A nanobody against a Methylobacterium DUF3574 protein

The target, a DUF3574 domain-containing protein from an unclassified Methylobacterium: MKSEIYFGSDMGAGQSVSQQAWEEFLSEVVVPRFPAGLTLLEGLGRGLRSSGPLTRTRILIVIHPSAGDAQARLSEIEADYRKRFGSAGVFHIDQPVRIQQQQ

The starting nanobody: EVQLVESGGGLVQPGGSLRLSCAASGRTISKLVMGWFRQAPGKGRELVASISWRRGRIYYPDSVEGRFTISRDNAKRMVYLQMNSLRAEDTAVYYCAAFGFSLESGGYFYWGQGTQVTVSS

This is the structural model for those sequences.
């Protein structure tokens, strides 16, 4: 399973999620739940129904077994982000994947 | 490099209490979070408590909230886990951990050796 979580940075009223706040969130919430097997990307994005400017979007990518508690851990990460940053938006995609073994 | 040494594990009856200790040494870890993980037989490691070093922000999952308390002593560079109202499902190896992320330094994750906690009647 590949999970991609898109974290928006626009909190409204001219406020955005700062780099320091993002790094604190990663350290306190993300890293302890996925000590290995995570990838972080940054880009610019705009929500499906937004007509505003592109804003910084941070992306967490986790490849994990379909069985186990990875989805519950991802849900906790998303809930904490919403609690810290309000309306900054969180979008979660899951895709079945096959990992080709490297020799 | 950060070195972590746990102590305080053992055998305890259901409903009992234990206090785990973790001594941290090495480089300054001002951007690192301290935490406790546990691993039951046949399961992955799970976070049971964390505390931010600088701000002291604390987290517990629902499974232990109200029963476990993390604390720290900055003067002694110690982190503690007070475990009360222990249950059979709390049986696991408990690991102290130091972890964090910054763009300047990248990600960090350090583990202690683990200490066994066994809850049985």
């Amino acid at each position: 399973m590949k999970s991609e979580i898109y974290f928006g940075s626009d909190m409204g009223a001219g406020q955005s999620v700062s780099q320091q706040a993002w790094e604190e969130f990663l350290s306190e919430v993300v890293v302890p739940r996925f000590p290995a097997g995570l990838t972080l990307l940054e880009g610019l994005g705009r929500g499906l129904r937004s007509s505003g400017p592109l804003t910084r979007t941070r992306i967490l990518i986790v490849i994990h077994p379909s069985a186990g508690d990875a989805q519950a851990r991802l849900s906790e990460i998303e809930a904490d982000y919403r609690k810290r940053f309000g309306s900054a938006g969180v979008f979660h995609i899951d895709q079945p994947v096959r990992i080709q073994q490297q020799q | 490099e950060v070195q972590l040494v746990e102590s305080g594990g053992g055998l305890v009856q259901p409903g009992g209490s234990l206090r785990l200790s973790c001594a941290a040494s090495g480089r300054t870890i001002s951007k690192l979070v301290m935490g406790w993980f546990r691993q039951a037989p046949g399961k992955g490691r799970e976070l049971v408590a964390s505390i931010s070093w600088r701000r002291g922000r604390i987290y517990y999952p629902d499974s232990v909230e109200g029963r476990f308390t993390i604390s720290r002593d900055n003067a002694k560079r110690m982190v503690y886990l007070q475990m009360n109202s222990l249950r059979a499902e709390d049986t696991a190896v408990y690991y102290c951990a130091a972890f964090g992320f910054s763009l300047e330094s990248g990600g960090y994750f350090y583990w202690g050796q683990g200490t066994q906690v066994t809850v049985s009647s």

The site centres on a helical stretch of the target, roughly Q19 to R33, with acidic E23, E24 and E28 followed by nonpolar V31 and P32. Loop residue P35, strand residue L40 and helical E76 and R84 lie nearby. Numbering runs sequentially along each chain and follows no antibody scheme.

Nothing here has been assayed: all structures and effects on binding are a model's predictions. Each variant makes one swap in the parent, the best nanobody up to that point.

1. Binder V33, in CDR1, rests against target S27 and E28. Does the V33W variant hold on to the target more tightly? Prediction: seemingly not; its grip loosens. The model cannot place the variant reliably, so its contacts are unknown. Tryptophan is probably too bulky for a position this close to the helix.

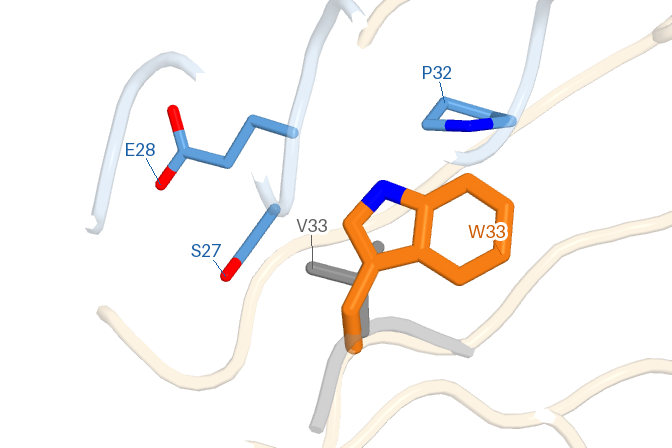
V33W laid onto the parent's pose near target S27, E28 and P32, with the old side chain gray, the new one orange and target residues blue. Here and below, any dashes link polar atoms that lie close in one sampled model; the text follows the consensus of the predictions, so the two can differ.

2. V33A trims the same valine beside target S27 and E28 to a methyl group. Does this variant bind more tightly or more loosely than the parent? Prediction: more loosely. Again no dependable pose emerges. With both a larger and a smaller residue falling short, valine seems to be about the size this space needs.

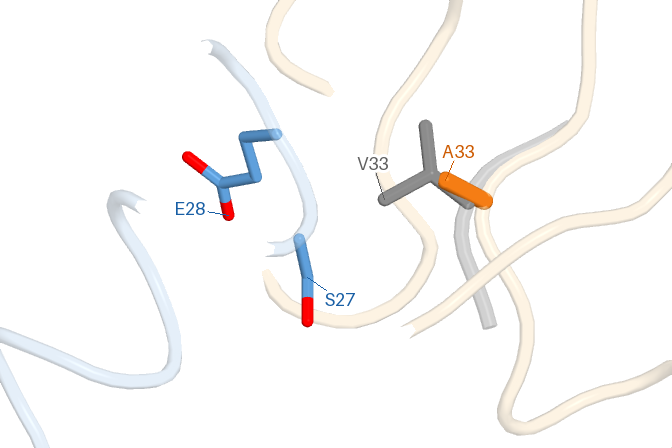
V33A beside target S27 and E28.

3. Binder Y59, in CDR2, lies against target R33 and hydrogen-bonds to both it and target E76. Would replacing the parent with the Y59R variant improve our design? Prediction: no, a setback. The binding arrangement becomes uncertain. Arginine could in principle pair with E76, but it gives up the ring and brings a positive charge toward R33, either of which may cost more.

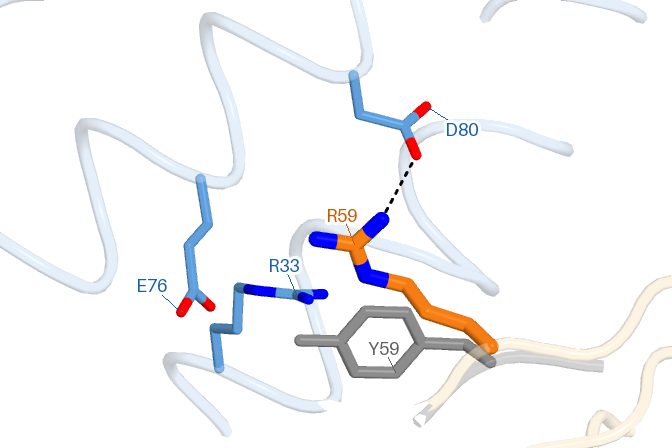
Y59R with target R33, E76 and D80.

4. Binder F101, in CDR3, sits against target E23, L26 and L40, while its backbone hydrogen-bonds to target S27. How would you characterise the effect of F101L on binding? Prediction: neutral; binding is essentially unaltered. Leucine keeps the backbone bond and L26, and trades E23 and L40 for V31. Binder F37 shifts from target P32 to P35, as binder S50 and Y59 meet P32. This repacking may make up for the missing ring.

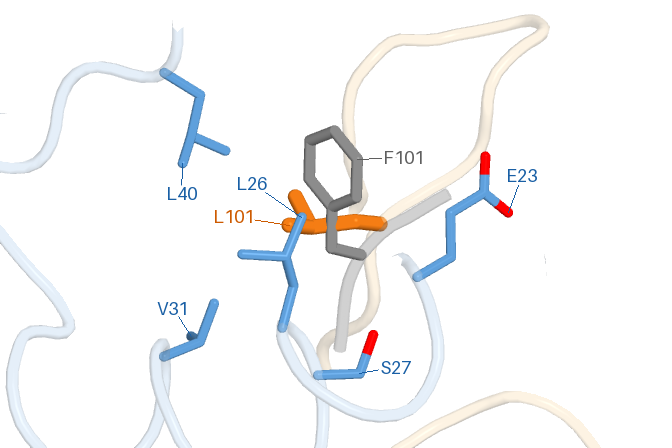
F101L among target E23, L26, S27, V31 and L40.

5. Binder S50, in CDR2, only grazes target E28. If the S50F variant were built, would it beat the parent at binding? Prediction: probably not; it would fall short. The model finds no convincing way to dock it. A lightly used position need not have spare room, and the ring may crowd the interface.

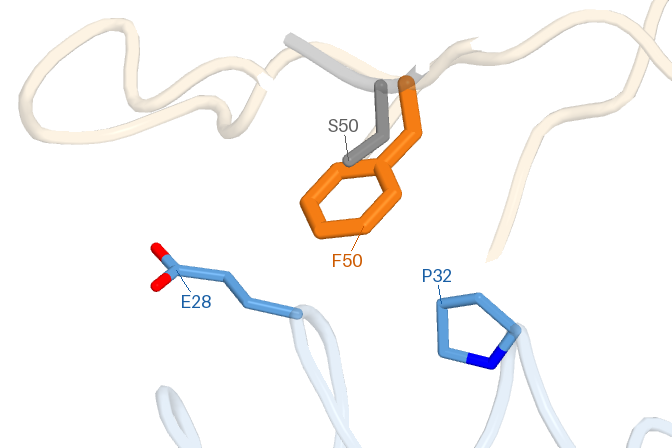
S50F near target E28 and P32.

6. Binder R55, in CDR2, forms a salt bridge with target E24. Does the R55F variant grip the target more tightly? Prediction: seemingly not; its grip stays similar. Phenylalanine loses the bridge and makes only glancing contact with E24. The charge pair apparently adds little, as is common when water competes for both partners.

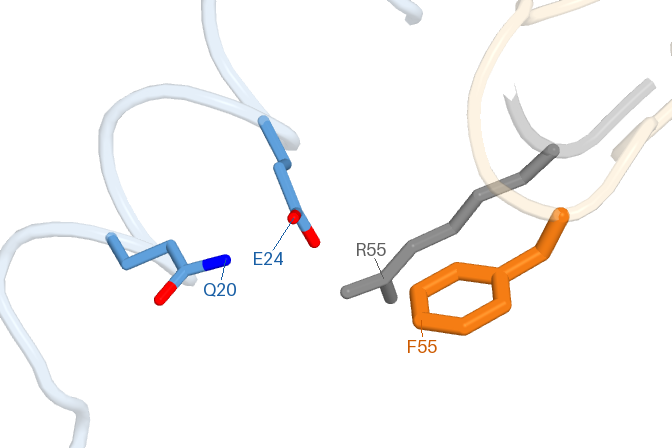
R55F near target Q20 and E24.

7. F101Y adds a hydroxyl to the binder ring that meets target E23, L26 and L40, at the residue whose backbone bonds to target S27. Is this variant a tighter or a looser binder than the parent? Prediction: tighter, and F101Y is carried forward. Tyrosine keeps all the same partners, so the contacts do not explain the gain. Its polar tip may suit a patch that mixes leucines with a glutamate.

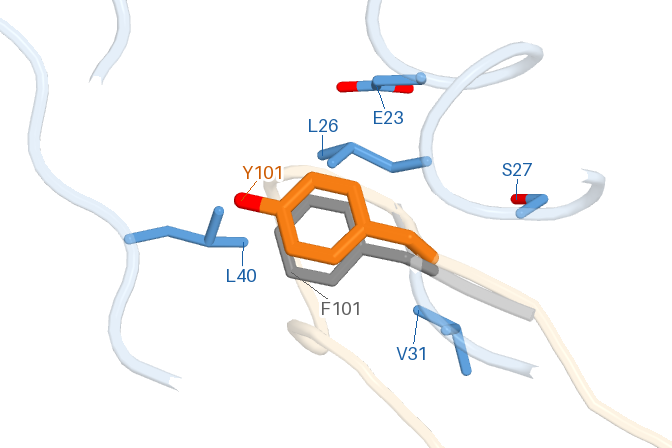
F101Y among target E23, L26, S27, V31 and L40.

8. V33P puts proline in place of the CDR1 valine that touches target S27 and E28. Would adopting this variant improve the design? Prediction: no, a large setback. No trustworthy pose is found. Proline is close to valine in size, but it restricts the backbone and lacks an amide hydrogen, so it may distort the end of CDR1.

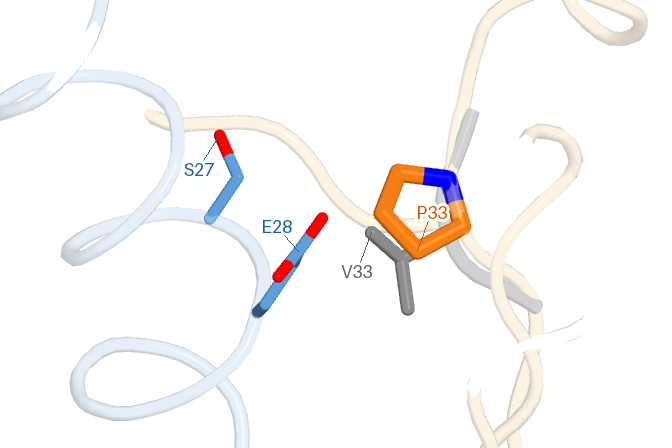
V33P laid onto the parent's pose beside target S27 and E28.

9. Binder F109, in CDR3, covers target V31 and P35. What is the effect of F109L on binding? Prediction: unfavourable; binding suffers. The model no longer settles on a placement. Leucine is nonpolar too, which suggests that this patch needs the breadth of a ring as well as a greasy surface.

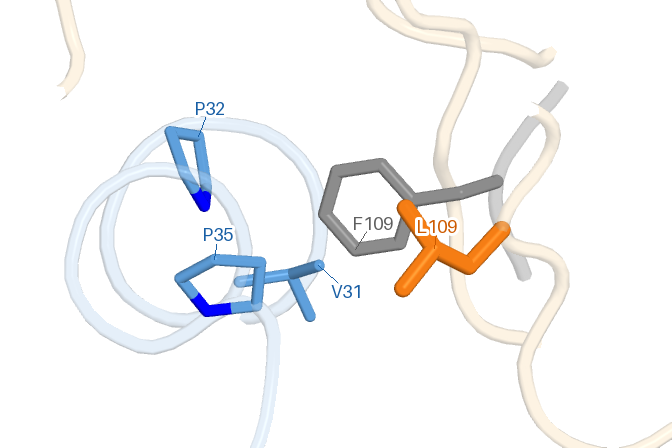
F109L near target V31, P32 and P35.

10. Binder L103, in CDR3, hydrogen-bonds to target E23 through its backbone. Would the L103R variant, once built, outdo the parent? Prediction: most likely, yes. L103R joins F101Y in the parent. Arginine now lies along target Q19, and the backbone bond is not seen in this model. A long, charged side chain plausibly suits this polar, acidic end of the helix better than leucine, though no salt bridge appears.

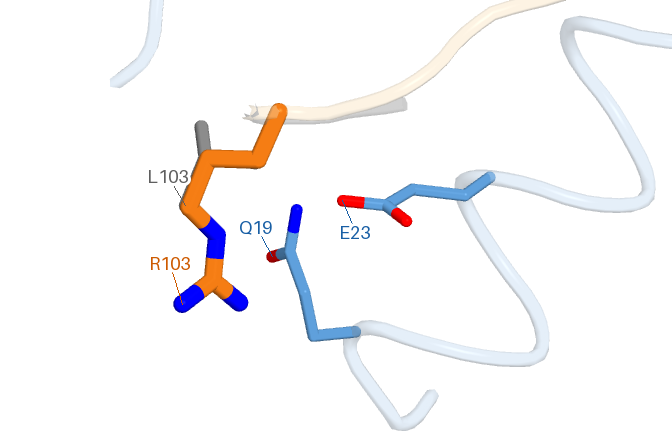
L103R with target Q19 and E23.

11. Binder G107, in CDR3, has no lasting contact with the target. Does the G107V variant hold on more tightly? Prediction: seemingly yes, and the parent now carries F101Y+L103R+G107V. Valine reaches target V31 and L38, while binder framework residues F37 and W111 both gain contact with target P35. The new side chain probably fills a nonpolar gap, and replacing glycine may also steady the loop.

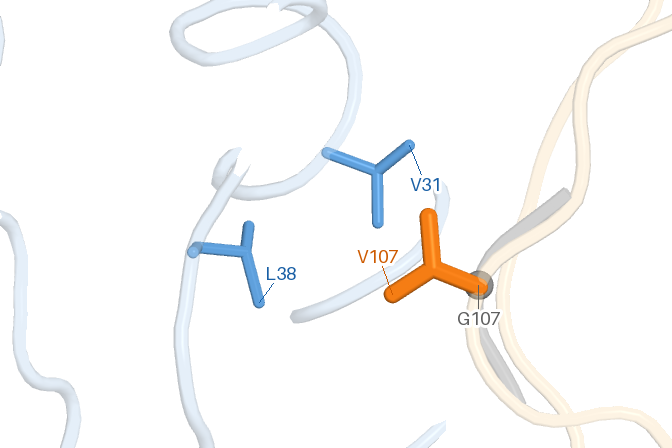
G107V with target V31 and L38.

12. S50T adds a methyl group to the CDR2 serine that brushes target E28. Does this variant bind more tightly or more loosely than the parent? Prediction: more loosely. Threonine touches target P32, but binder W111 loses target P35. Together with S50F, this suggests that extra bulk here disturbs the fit, even when it creates a contact of its own.

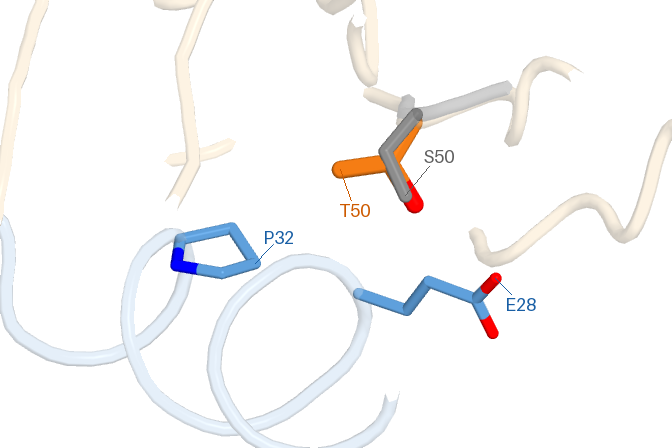
S50T near target E28 and P32.

13. Binder F99, in CDR3, presses against target V31 and P32. Would the F99M variant be a step up from the parent? Prediction: no, a step back. Methionine keeps both partners, but the surroundings rearrange. Binder F37 leaves target P32, which binder S50 and Y59 now touch. Y59 also loses its hydrogen bond to target E76, and binder R57 moves its salt bridge from target E28 to D80. The rigid ring may help hold the wider interface in register.

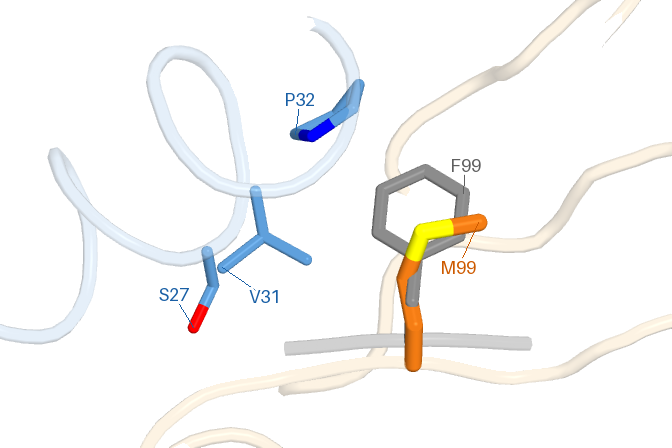
F99M near target S27, V31 and P32.

14. Binder W53, in CDR2, leans on target E24. How does W53I affect binding? Prediction: neutral; binding is much the same. Isoleucine makes no persistent contact, but binder R55 comes to lie against E24, and both R55 and binder R57 form salt bridges with it. Either the tryptophan contributes little or the neighbouring arginines compensate.

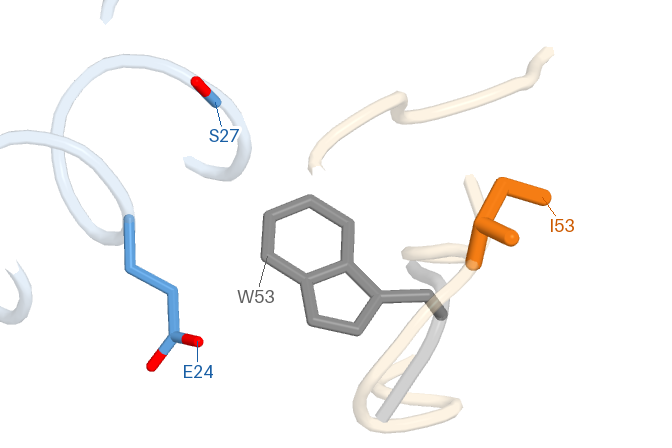
W53I near target E24 and S27.

15. F99T replaces the binder ring over target V31 and P32 with a short, polar side chain. If built, would this variant beat the parent? Prediction: probably not; it would fall far short. The model cannot position it with any certainty. Methionine retains nonpolar reach and costs less, so threonine likely leaves a hole in the middle of the interface.

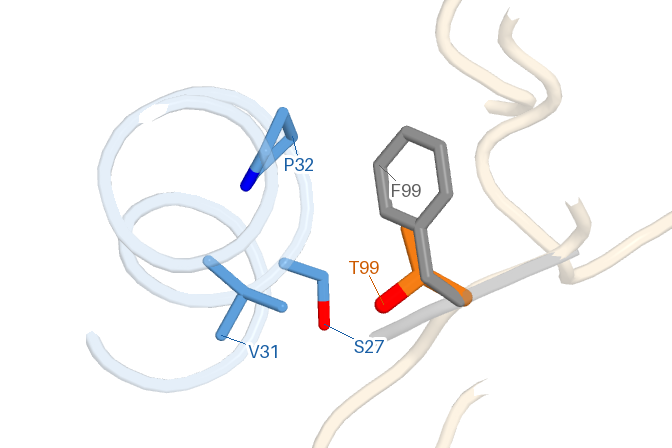
F99T near target S27, V31 and P32.

16. W53K offers a positive charge where the binder's tryptophan meets target E24. Does this variant cling to the target more tightly? Prediction: seemingly not; its grip is about the same. Lysine forms no stable contact, even with E24, while binder R57 comes against target R84. With isoleucine equally harmless, position 53 looks tolerant, and a nearby acid does not guarantee a salt bridge.

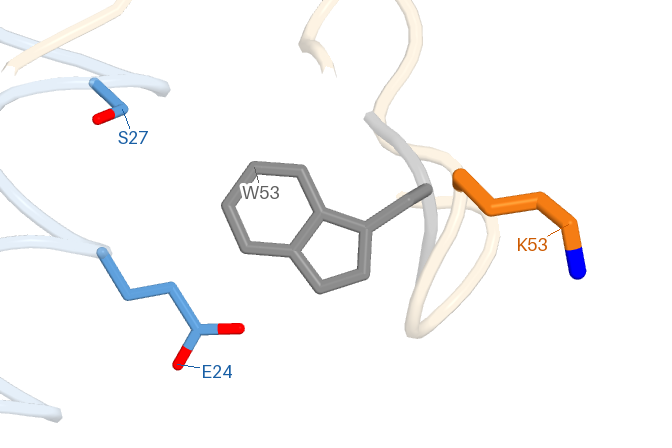
W53K near target E24 and S27.

17. F109W enlarges the CDR3 ring that covers target V31 and P35. Is binding tighter or looser than the parent's? Prediction: neither; it binds about as well. Tryptophan keeps both contacts and finds no new partner. It appears to supply the broad nonpolar face that leucine lacks, with no benefit from the extra area.

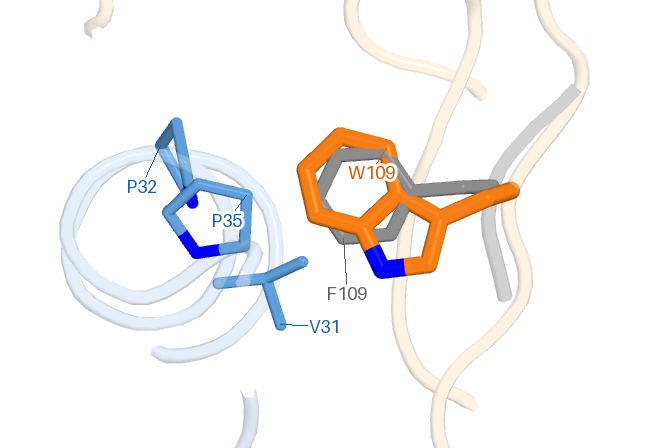
F109W near target V31, P32 and P35.

18. F109H puts a smaller, more polar ring at that binder position, again facing target V31 and P35. Would switching to this variant improve the design? Prediction: no, a severe setback. Histidine loses V31 and scarcely reaches P35. Binder F37 loses target P32, binder W111 loses P35, and binder Y59 gives up its bond to target E76 while meeting P32. Binder R57 pairs with target D80, but binder R55 approaches the like-charged target R84. Aromaticity alone seems insufficient: the ring probably has to be large and mostly nonpolar.

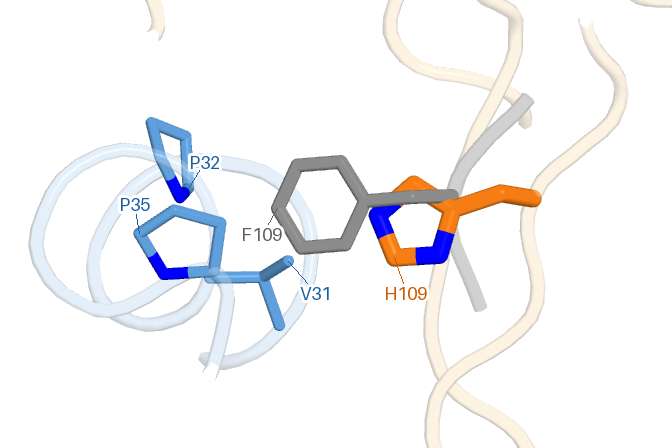
F109H near target V31, P32 and P35.

19. Binder S102, in CDR3, makes only faint contact with target E23. How would you describe the effect of S102N on binding? Prediction: neutral; binding is about unchanged. Asparagine also just skims E23. Exchanging one small polar residue for another probably matters little where the side chain is hardly engaged.

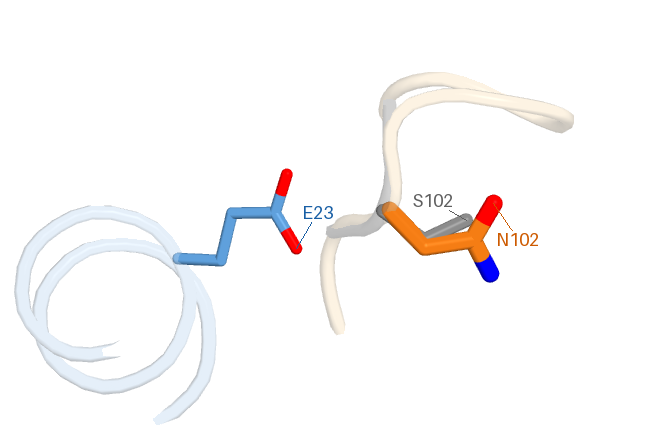
S102N beside target E23.

The best design overall is F101Y+L103R+G107V: EVQLVESGGGLVQPGGSLRLSCAASGRTISKLVMGWFRQAPGKGRELVASISWRRGRIYYPDSVEGRFTISRDNAKRMVYLQMNSLRAEDTAVYYCAAFGYSRESGVYFYWGQGTQVTVSS

It is predicted to bind far better than the starting nanobody, with a confidently modelled interface. In this model binder R103 shows the backbone hydrogen bond to target E23 and lies near the like-charged target R56, so its exact role is uncertain. Target E24 pairs with binder R54, in place of the original R55.

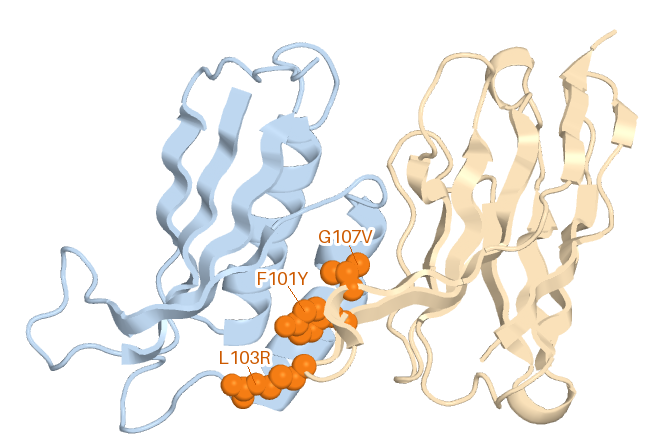
The final complex, with the target pale blue, the binder pale orange and the side chains that differ from the start as orange spheres.

What does this target want from a binder? Above all, the predictions favor nonpolar cover for target V31, P32, P35 and L38. That means phenylalanine at binder position 99, phenylalanine or tryptophan at 109 and valine at 107, with framework F37, L47 and W111 completing the modelled surface.

Along the helix, they favor tyrosine at binder position 101, against target E23, L26 and L40 with a backbone bond to S27, and arginine over leucine at 103. They also favor keeping valine at 33, serine at 50 and tyrosine at 59, the last bridging target R33 and E76. Binder S52 and R57 engage target E28 with a hydrogen bond and a salt bridge, but neither is varied here. Positions 53, 55 and 102 accept the swaps tried with no predicted gain.

The changes the predictions argue against are resizing V33 or making it proline, adding bulk at 50, putting arginine at 59, and trading the rings at 99 and 109 for smaller, floppier or more polar side chains.